# Fitting a nanobody to a Phyllobacteriaceae toxin

How can a binder cover greasy side chains while accommodating the charges around them? This site on a Phyllobacteriaceae toxin poses that problem twice, along a helix mixing leucines with charged residues and along a strand where arginines alternate with hydrophobic ones.

Toxin sequence: MAHRIRLRPRARADMLDIWKYVAAENERAAEKIIARINDVFLLLASEPEAGRRRSELSEGLRSFPAGSYVVFYEVREKTVDIVRVVSGYRDITGDLMNE

Starting nanobody: QVQLVESGGGVVQPGRSLRLSCAASGSLSSFKLLGWYRQAPGKQRELVASIFTSSGIPNYADSVKGRFTISRDNSKNTMYLQMNSLKPEDTAVYYCYAASSTVIGGGDQEVYEYWGQGTQVTVSS

Predicted structure:
């Protein structure tokens, strides 16, 4: 069975932004945060319905925590599409999907 | 290529304990996620417990929290599921699970999953 984790372009940018933000102070901490988030991606590929439904933000959207960050994703037939990875301290609104 | 073999299943009375073991032909440390799934007759296979190899952080299904513990012993290349306070609802075939991934570009990953053959756990009076 083929499983795939696919990062949408904005999620790729989110991951780079997280790296840059954290690594400015501590590169090892940045490595750990990115590894923690990637671990969550793998868990979601193995258990796609683990995340909380977030239909109030967008139809089909789910979220799952990754430390101080939140992973937003959608489940497709053969992939888990990572939509966004954002700080858990942000006010989360429907505009998240349009940024 | 990689083989996972479960042991420790059996028939036990409610309230008793069992410990499942999973032995691997390759190093368990080479996988990113290890875990246990179960499937009861007529039900979908469900996650019971998993553990990330890098952080050691476990994840449990709500139905087993506080009763089951996932662990591993790297010196024996073995993963365990300690099952306490067993209930008839825990009756199922239990499968050892391991996953790895490969980056294929842009942060995308191809996920590879490995499954054991299963071991029966039956909880009944």
């Amino acid at each position: 069975m083929a499983h795939r984790i696919r990062l949408r372009p904005r999620a790729r940018a989110d991951m780079l932004d997280i790296w840059k933000y954290v690594a400015a102070e501590n590169e090892r901490a940045a490595e750990k945060i990115i590894a923690r988030i990637n671990d969550v991606f793998l868990l979601l590929a193995s258990e796609p319905e683990a995340g909380r439904r977030r239909s109030e933000l967008s139809e089909g959207l789910r979220s799952f925590p990754a430390g101080s960050y939140v992973v937003f994703y959608e489940v497709r037939e053969k992939t888990v599409d990572i939509v966004r990875v954002v700080s858990g301290y942000r006010d989360i609104t429907g505009d998240l999907m349009n940024e | 290529q990689v083989q996972l073999v479960e042991s420790g299943g059996g028939v036990v009375q409610p309230g008793r304990s069992l410990r499942l073991s999973c032995a691997a032909s390759g190093s368990l440390s080479s996988f990113k996620l290890l875990g246990w799934y179960r499937q009861a007759p007529g039900k979908q296979r469900e996650l019971v417990a998993s553990i990330f190899t890098s952080s050691g952080i476990p994840n449990y299904a709500d139905s087993v929290k506080g009763r089951f513990t996932i662990s591993r012993d790297n010196s024996k290349n073995t993963m365990y599921l300690q099952m306490n306070s067993l209930k008839p609802e825990d009756t199922a075939v239990y499968y050892c699970y391991a996953a790895s991934s490969t980056v294929i570009g842009g942060g995308d990953q191809e996920v590879y999953e490995y499954w054991g053959q299963g071991t029966q756990v039956t909880v009944s009076s």

Numbering is sequential along each chain, not by an antibody scheme. All structures and outcomes here are computed, and none is measured. Each design makes one or two swaps in the parent, the best nanobody so far.

## Design 1

Would S55→T with G107→Y be considered an affinity-maturing change?

Yes, it is predicted to mature affinity, and it becomes the parent. In CDR3, glycine only grazes the toxin's L7, whereas tyrosine packs against L7 and M15. In CDR2, T55 brushes the toxin's D39, where serine made no lasting contact. The binder's Y37, E113 and W115 also gain packing on the toxin's M1. Covering hydrophobic surface with a ring is a plausible benefit, though neither swap is tested alone.

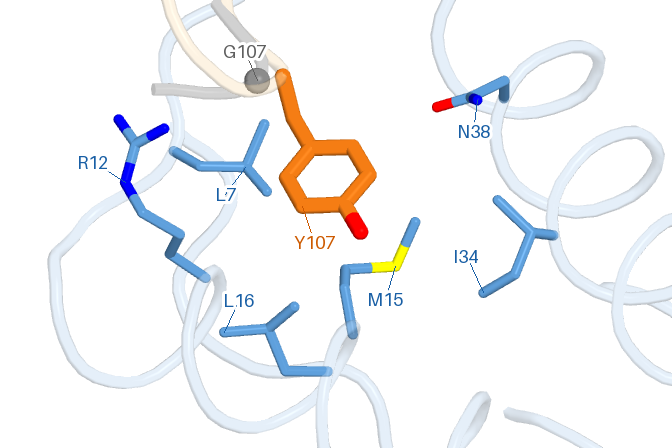
G107→Y near toxin L7, R12 and M15, with the old side chain gray, the new one orange and toxin residues blue. Each close-up shows one of several predicted models, with close polar atoms joined by dashes; the description keeps to bonds found in a majority of the models.

## Design 2

Is the S101→T, I104→F variant expected to be affinity-enhancing, affinity-reducing or neutral?

Strongly affinity-reducing, by prediction. In the parent's CDR3, S101 just reaches the toxin's L42 and I104 holds no steady contact. The variant cannot be placed reliably on the toxin. Such sparse contacts do not explain the loss, although added branching or bulk might disturb the loop's shape.

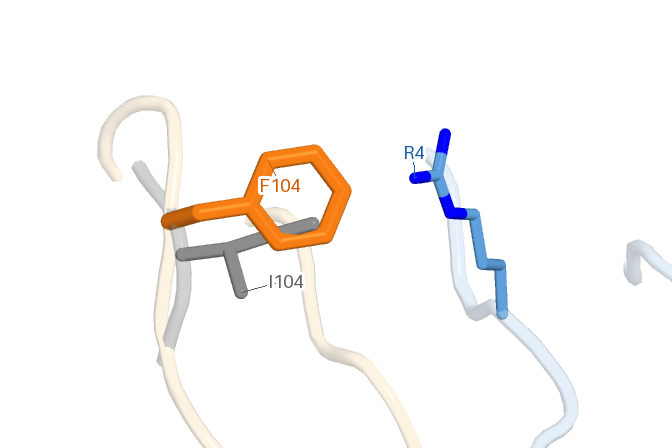
I104→F beside toxin R4.

## Design 3

Would F52→D with D108→N hurt how this binder sticks to the toxin?

Yes, it is predicted to hurt badly. F52 in CDR2 lies against the toxin's D39 and L43. D108 in CDR3 packs on the toxin's R6, hydrogen-bonds to the L7 backbone and forms a salt bridge with R12. No dependable binding arrangement emerges after the swaps. Aspartate would bring negative charge near D39, and asparagine cannot keep the salt bridge, so either could be responsible.

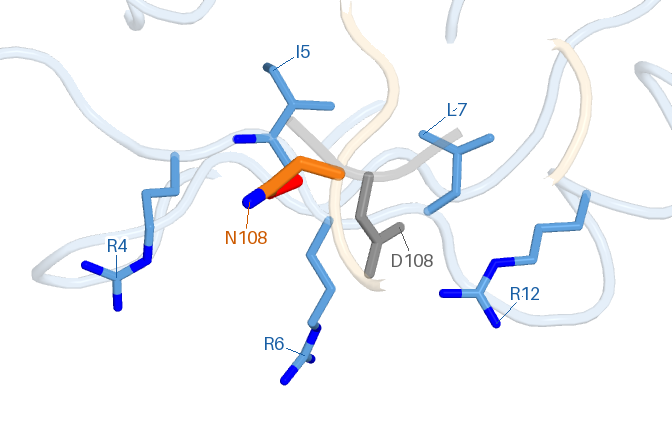
D108→N among toxin R6, L7 and R12.

## Design 4

Would Y107→K with E113→I count as affinity maturation?

No, predicted affinity erodes sharply. The parent's Y107 rests on the toxin's L7 and M15, and E113, also in CDR3, rests on M1. The variant's position on the toxin is uncertain. Lysine would replace a broad ring with a positive charge near the toxin's R12, a likely mismatch, but the isoleucine may contribute too.

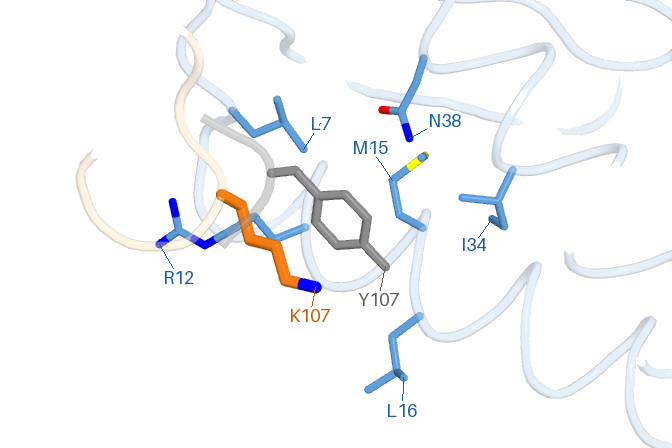
Y107→K near toxin L7, R12 and M15.

## Design 5

How would you classify E110→Q: affinity-enhancing, affinity-reducing or neutral?

Affinity-reducing, in the model. E110 in CDR3 forms a salt bridge with R4 on the toxin's strand, while glutamine hardly meets that arginine. The bridge from the binder's D108 to the toxin's R12 also disappears. Since glutamine is about the same size as glutamate, the missing negative charge is the likely cause.

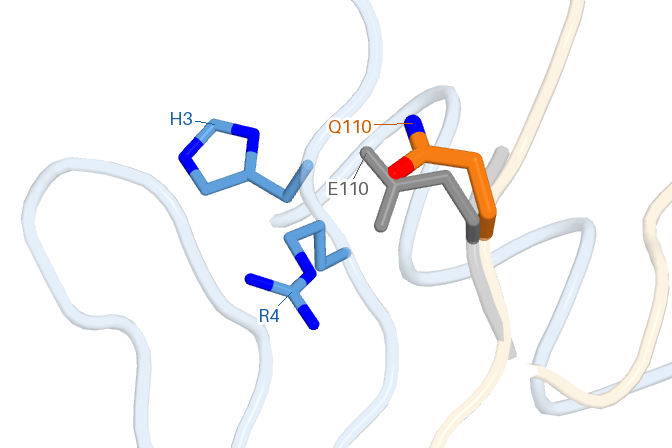
E110→Q beside toxin H3 and R4.

## Design 6

Would E113→D weaken the binder's hold on the toxin?

No, it is predicted to help, actually, and this design becomes the parent. Aspartate keeps the charge but is one carbon shorter, so packing on the toxin's M1 fades to a light touch. The binder's Y37 also leaves M1, while its Y97 gains a hydrogen bond to the toxin's S46. The shorter side chain may let its neighbors settle more favorably.

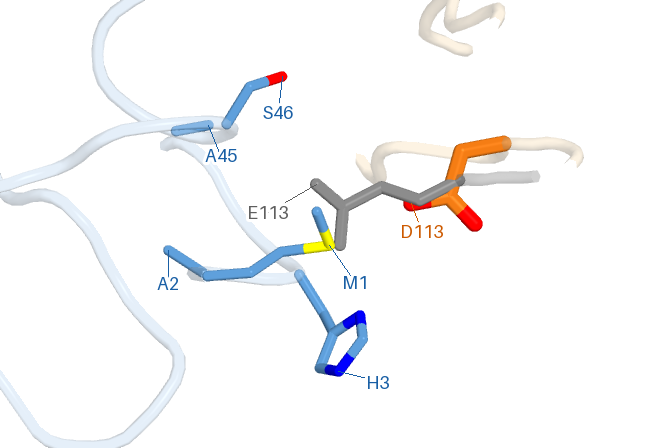
E113→D near toxin M1, A2 and S46.

## Design 7

Would I57→T with Y107→R be an affinity-maturing change?

No, it greatly erodes predicted affinity. I57 in CDR2 packs on the toxin's R36, a contact threonine does not maintain. Y107 lies against the toxin's L7 and R12; arginine gives up L7 and brings its positive charge close to R12. Repulsion would fit the lysine result in design 4, although both designs carry a second swap.

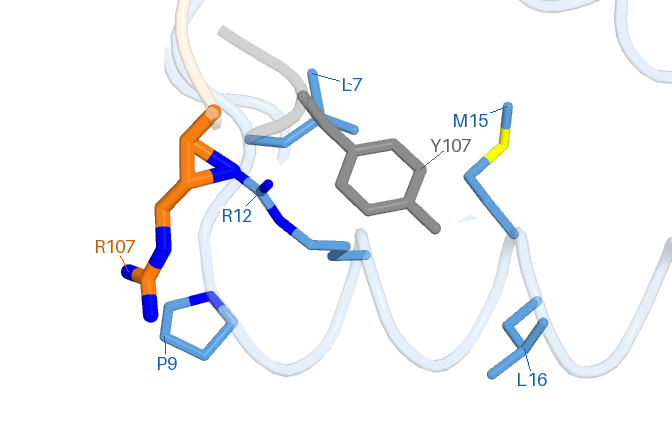
Y107→R near toxin L7 and R12.

## Design 8

Classify V111→A as affinity-enhancing, affinity-reducing or neutral toward the toxin.

It is computed to be affinity-reducing. V111 in CDR3 makes a backbone-to-backbone hydrogen bond with the toxin's H3 and packs against H3, I5 and L42, spanning strand and helix. With alanine, the nanobody binds in a different modelled orientation, and this residue merely skims the toxin's R12. Valine's branched side chain probably helps anchor the loop.

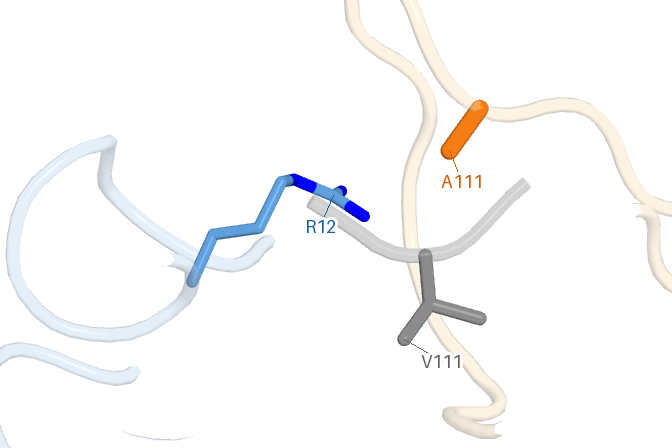
V111→A near toxin R12, with the old binder laid onto the new pose.

## Design 9

Would L33→I hurt binding to the toxin?

Yes, the predicted damage is large. L33 in CDR1 contacts both L42 and L43 on the toxin's helix, but isoleucine keeps only L42. The binder's I57 also loses the toxin's R36, and its N59 loses L43. Leucine and isoleucine are isomers, so shape appears to matter: branching nearer the backbone seems to fit this patch poorly.

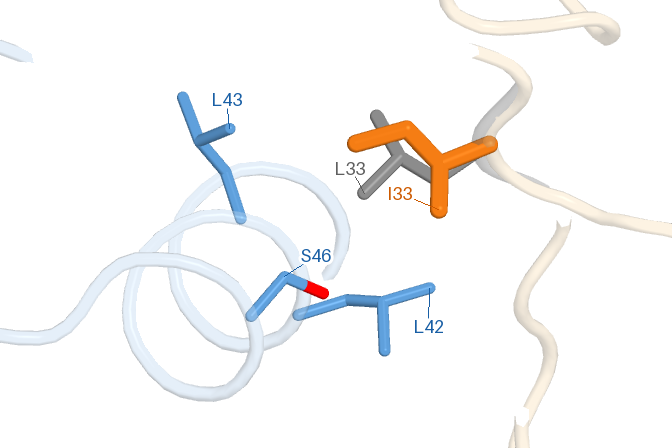
L33→I against toxin L42 and L43.

## Design 10

Would L28→I mature the nanobody's affinity?

No, predicted affinity stays about flat, and the parent is kept. Neither side chain at this CDR1 position makes lasting contact with the toxin. The same swap that is costly at position 33 is tolerated here, presumably because there is no toxin surface to match.

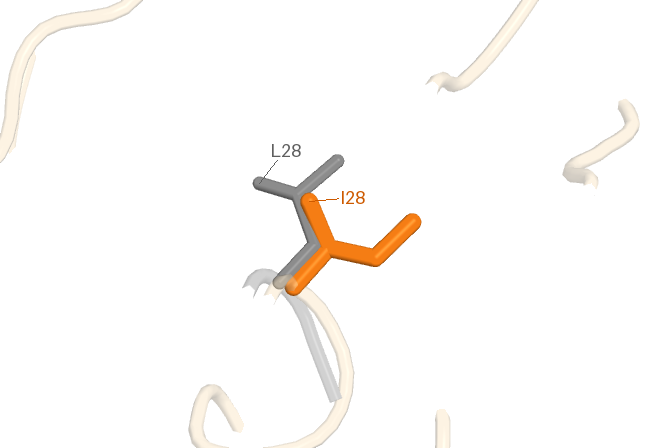
L28→I, with no toxin residue close enough to draw.

## Design 11

Is L33→V with F52→D affinity-enhancing, affinity-reducing or neutral?

Markedly affinity-reducing, as modelled. The parent's L33 covers the toxin's L42 and L43, while F52 covers R36, D39 and L43. The variant finds no convincing placement. Shortening one side chain and charging the other would plausibly strip the hydrophobic cover from L43, though their separate effects are unknown.

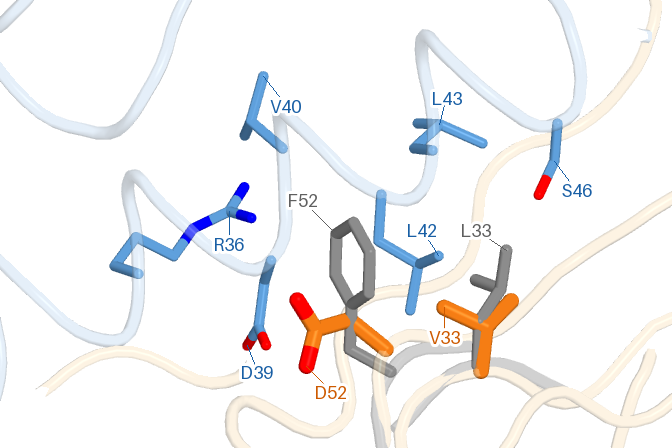
L33→V and F52→D near toxin D39, L42 and L43, with the variant laid onto the parent's pose.

## Design 12

Would S100→W with D108→Y hurt how the binder sticks?

Yes, it is predicted to hurt. Despite its size, tryptophan at CDR3 position 100 only grazes the toxin's L42, as serine did. Y108 packs on the toxin's R4 and R6 but lacks aspartate's hydrogen bond to L7 and salt bridge to R12. The binder's I57 also slips off the toxin's R36. Aromatic packing seems a poor substitute for those polar links.

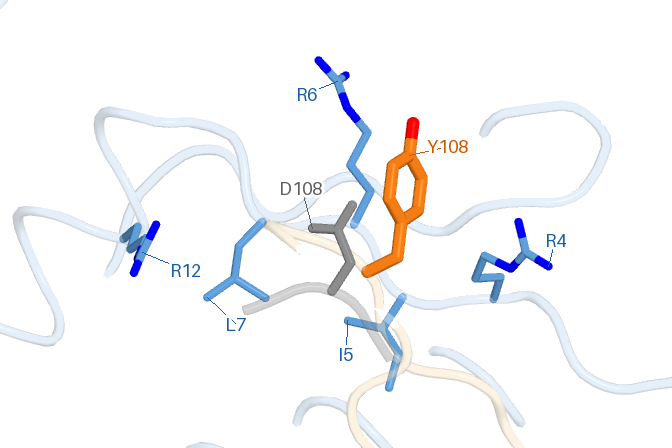
D108→Y among toxin R4, R6, L7 and R12.

## Design 13

Would S54→R with I57→R be considered affinity-maturing?

Yes, predicted affinity improves, making this the new parent. In CDR2, S54 hydrogen-bonds to the toxin's D39; arginine forms a salt bridge there and also packs on A35. R57, however, trades isoleucine's packing on the toxin's R36 for a close approach of like charges. The new bridge may outweigh that repulsion, but the swaps are only assessed together.

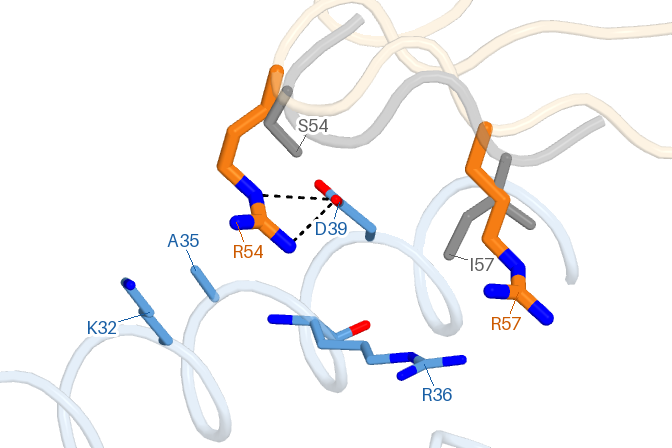
S54→R and I57→R near toxin A35, R36 and D39.

## Design 14

Classify E110→D with D113→E as affinity-enhancing, affinity-reducing or neutral.

Affinity-reducing, by a wide predicted margin. In this parent, E110 only brushes the toxin's H3, and D113 its M1. Now D110 has no steady partner, while E113 packs on the toxin's A2 and hydrogen-bonds to its backbone. The nanobody shifts: Y97 loses the toxin's M1, I104 loses R4, and Q109 loses its hydrogen bond to N38. Both charges are preserved, which points to side-chain length.

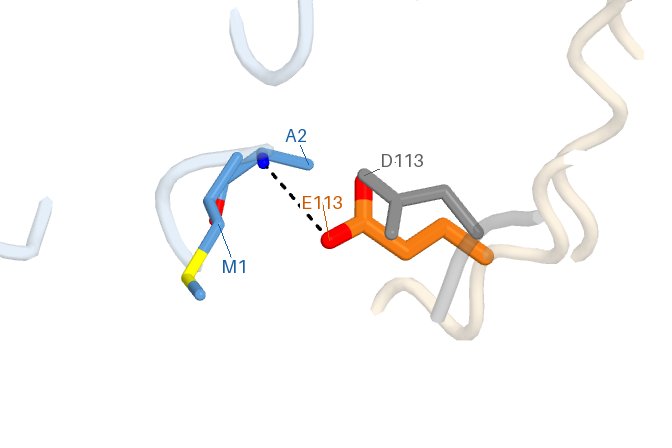
D113→E beside toxin M1 and A2.

## Design 15

Would R54→T with Y97→N loosen the binder's grip?

Yes, it is expected to. Threonine scarcely reaches the toxin's D39, giving up arginine's salt bridge and its packing on A35. At the base of CDR3, Y97 packs on the toxin's M1 and S46 and hydrogen-bonds to S46, whereas asparagine just skims M1. The binder's F52 also loses the toxin's L43. Both replacements look too short to do their predecessors' jobs.

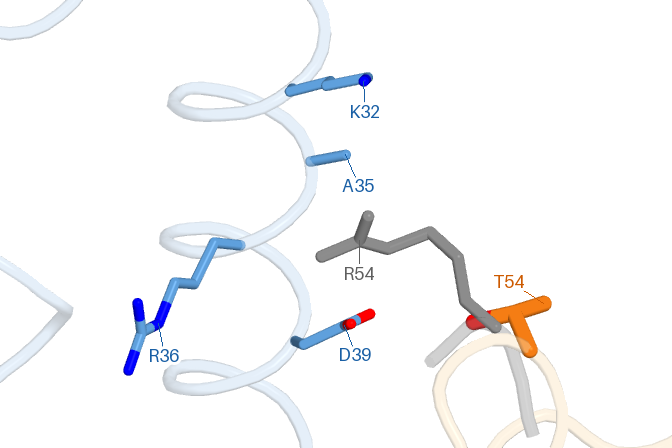
R54→T near toxin A35 and D39.

## Design 16

Would A99→L with E110→D be an affinity-maturing change?

No, computed affinity is essentially unchanged, so the parent stays. In CDR3, A99 lightly touches the toxin's L42 and S46, while leucine packs on S46. D110 replaces a glancing contact with the toxin's H3 with a salt bridge to R6. The binder's Y37 gains packing and a hydrogen bond with the toxin's E47, and Y107 gains M15. Meanwhile, its L33 loses the toxin's L42, and Y97 loses M1 and the hydrogen bond to S46. Gains and losses apparently cancel. Because E110→D is tolerated here, design 14 may have suffered more from D113→E.

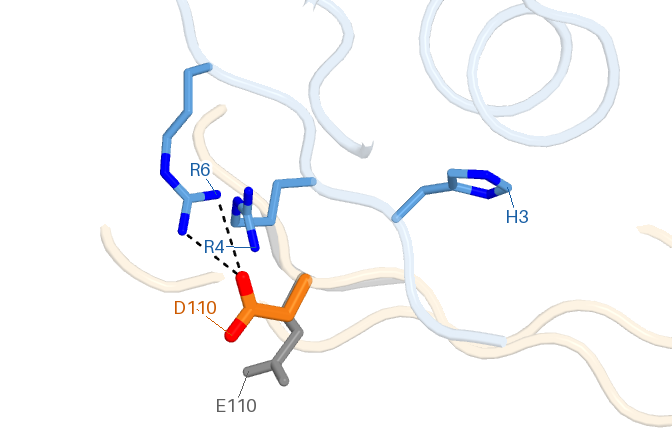
E110→D near toxin H3, R4 and R6.

## Design 17

Is the nanobody swap K32→V affinity-enhancing, affinity-reducing or neutral?

Affinity-reducing, according to the prediction. This CDR1 lysine packs on the toxin's L42. Valine keeps that contact and adds D39, and the binder's E110 regains its salt bridge with the toxin's R4. Yet the binder's Y97 and W115 lose the toxin's M1, and V111 loses H3. The local contacts do not explain the decline; a looser hold on the toxin's N-terminus may.

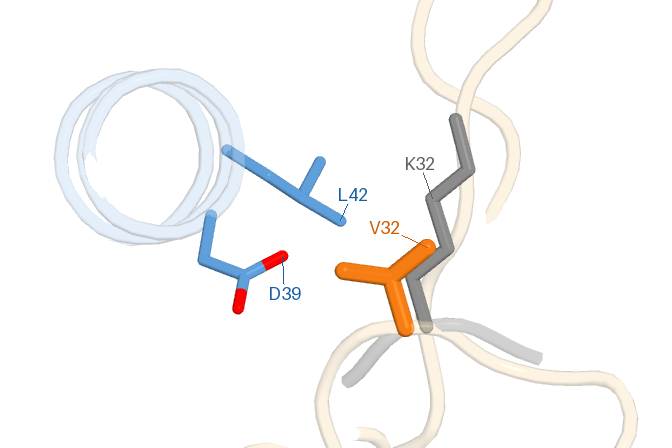
Nanobody K32→V beside toxin D39 and L42.

## What this toxin wants from a binder

The best overall is design 13, carrying S54→R, S55→T, I57→R, G107→Y and E113→D. Its predicted binding is far better than the starting nanobody's, and its interface is modelled with confidence.

Final nanobody: QVQLVESGGGVVQPGRSLRLSCAASGSLSSFKLLGWYRQAPGKQRELVASIFTRTGRPNYADSVKGRFTISRDNSKNTMYLQMNSLKPEDTAVYYCYAASSTVIGGYDQEVYDYWGQGTQVTVSS

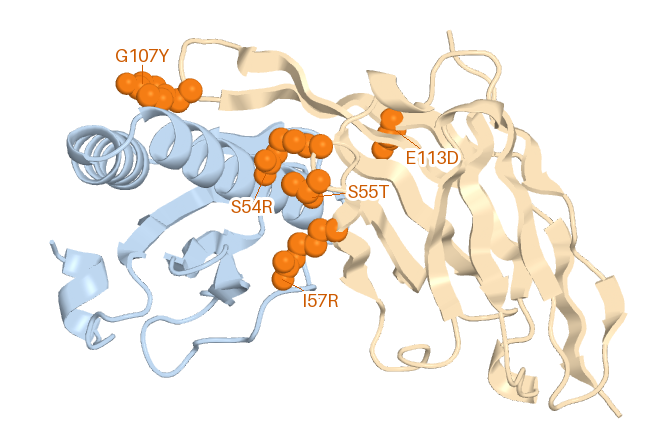
The final complex, with the toxin pale blue, the nanobody pale orange and side chains that differ from the start as orange spheres.

On the toxin's helix, the predictions favor well-fitted hydrophobic cover for L42 and L43, supplied by the binder's L33, F52 and the long side chain of K32. Polar partners flank that cover: R54 pairs with the toxin's D39, and Y97 hydrogen-bonds to S46.

Along the toxin's strand, they favor backbone pairing through the binder's Q109 and V111, with valine's side chain reaching both I5 and L42. They also favor an aromatic ring at binder position 107 over the toxin's L7, aspartate at 108 facing R12, an acid at 110 and the shorter acid at 113.

The predictions argue against isoleucine at binder position 33, valine at 32, alanine at 111 and neutral glutamine at 110. Less certainly, because the evidence comes from paired swaps, they disfavor aspartate at 52, positive charge at 107 and loss of the acid at 108.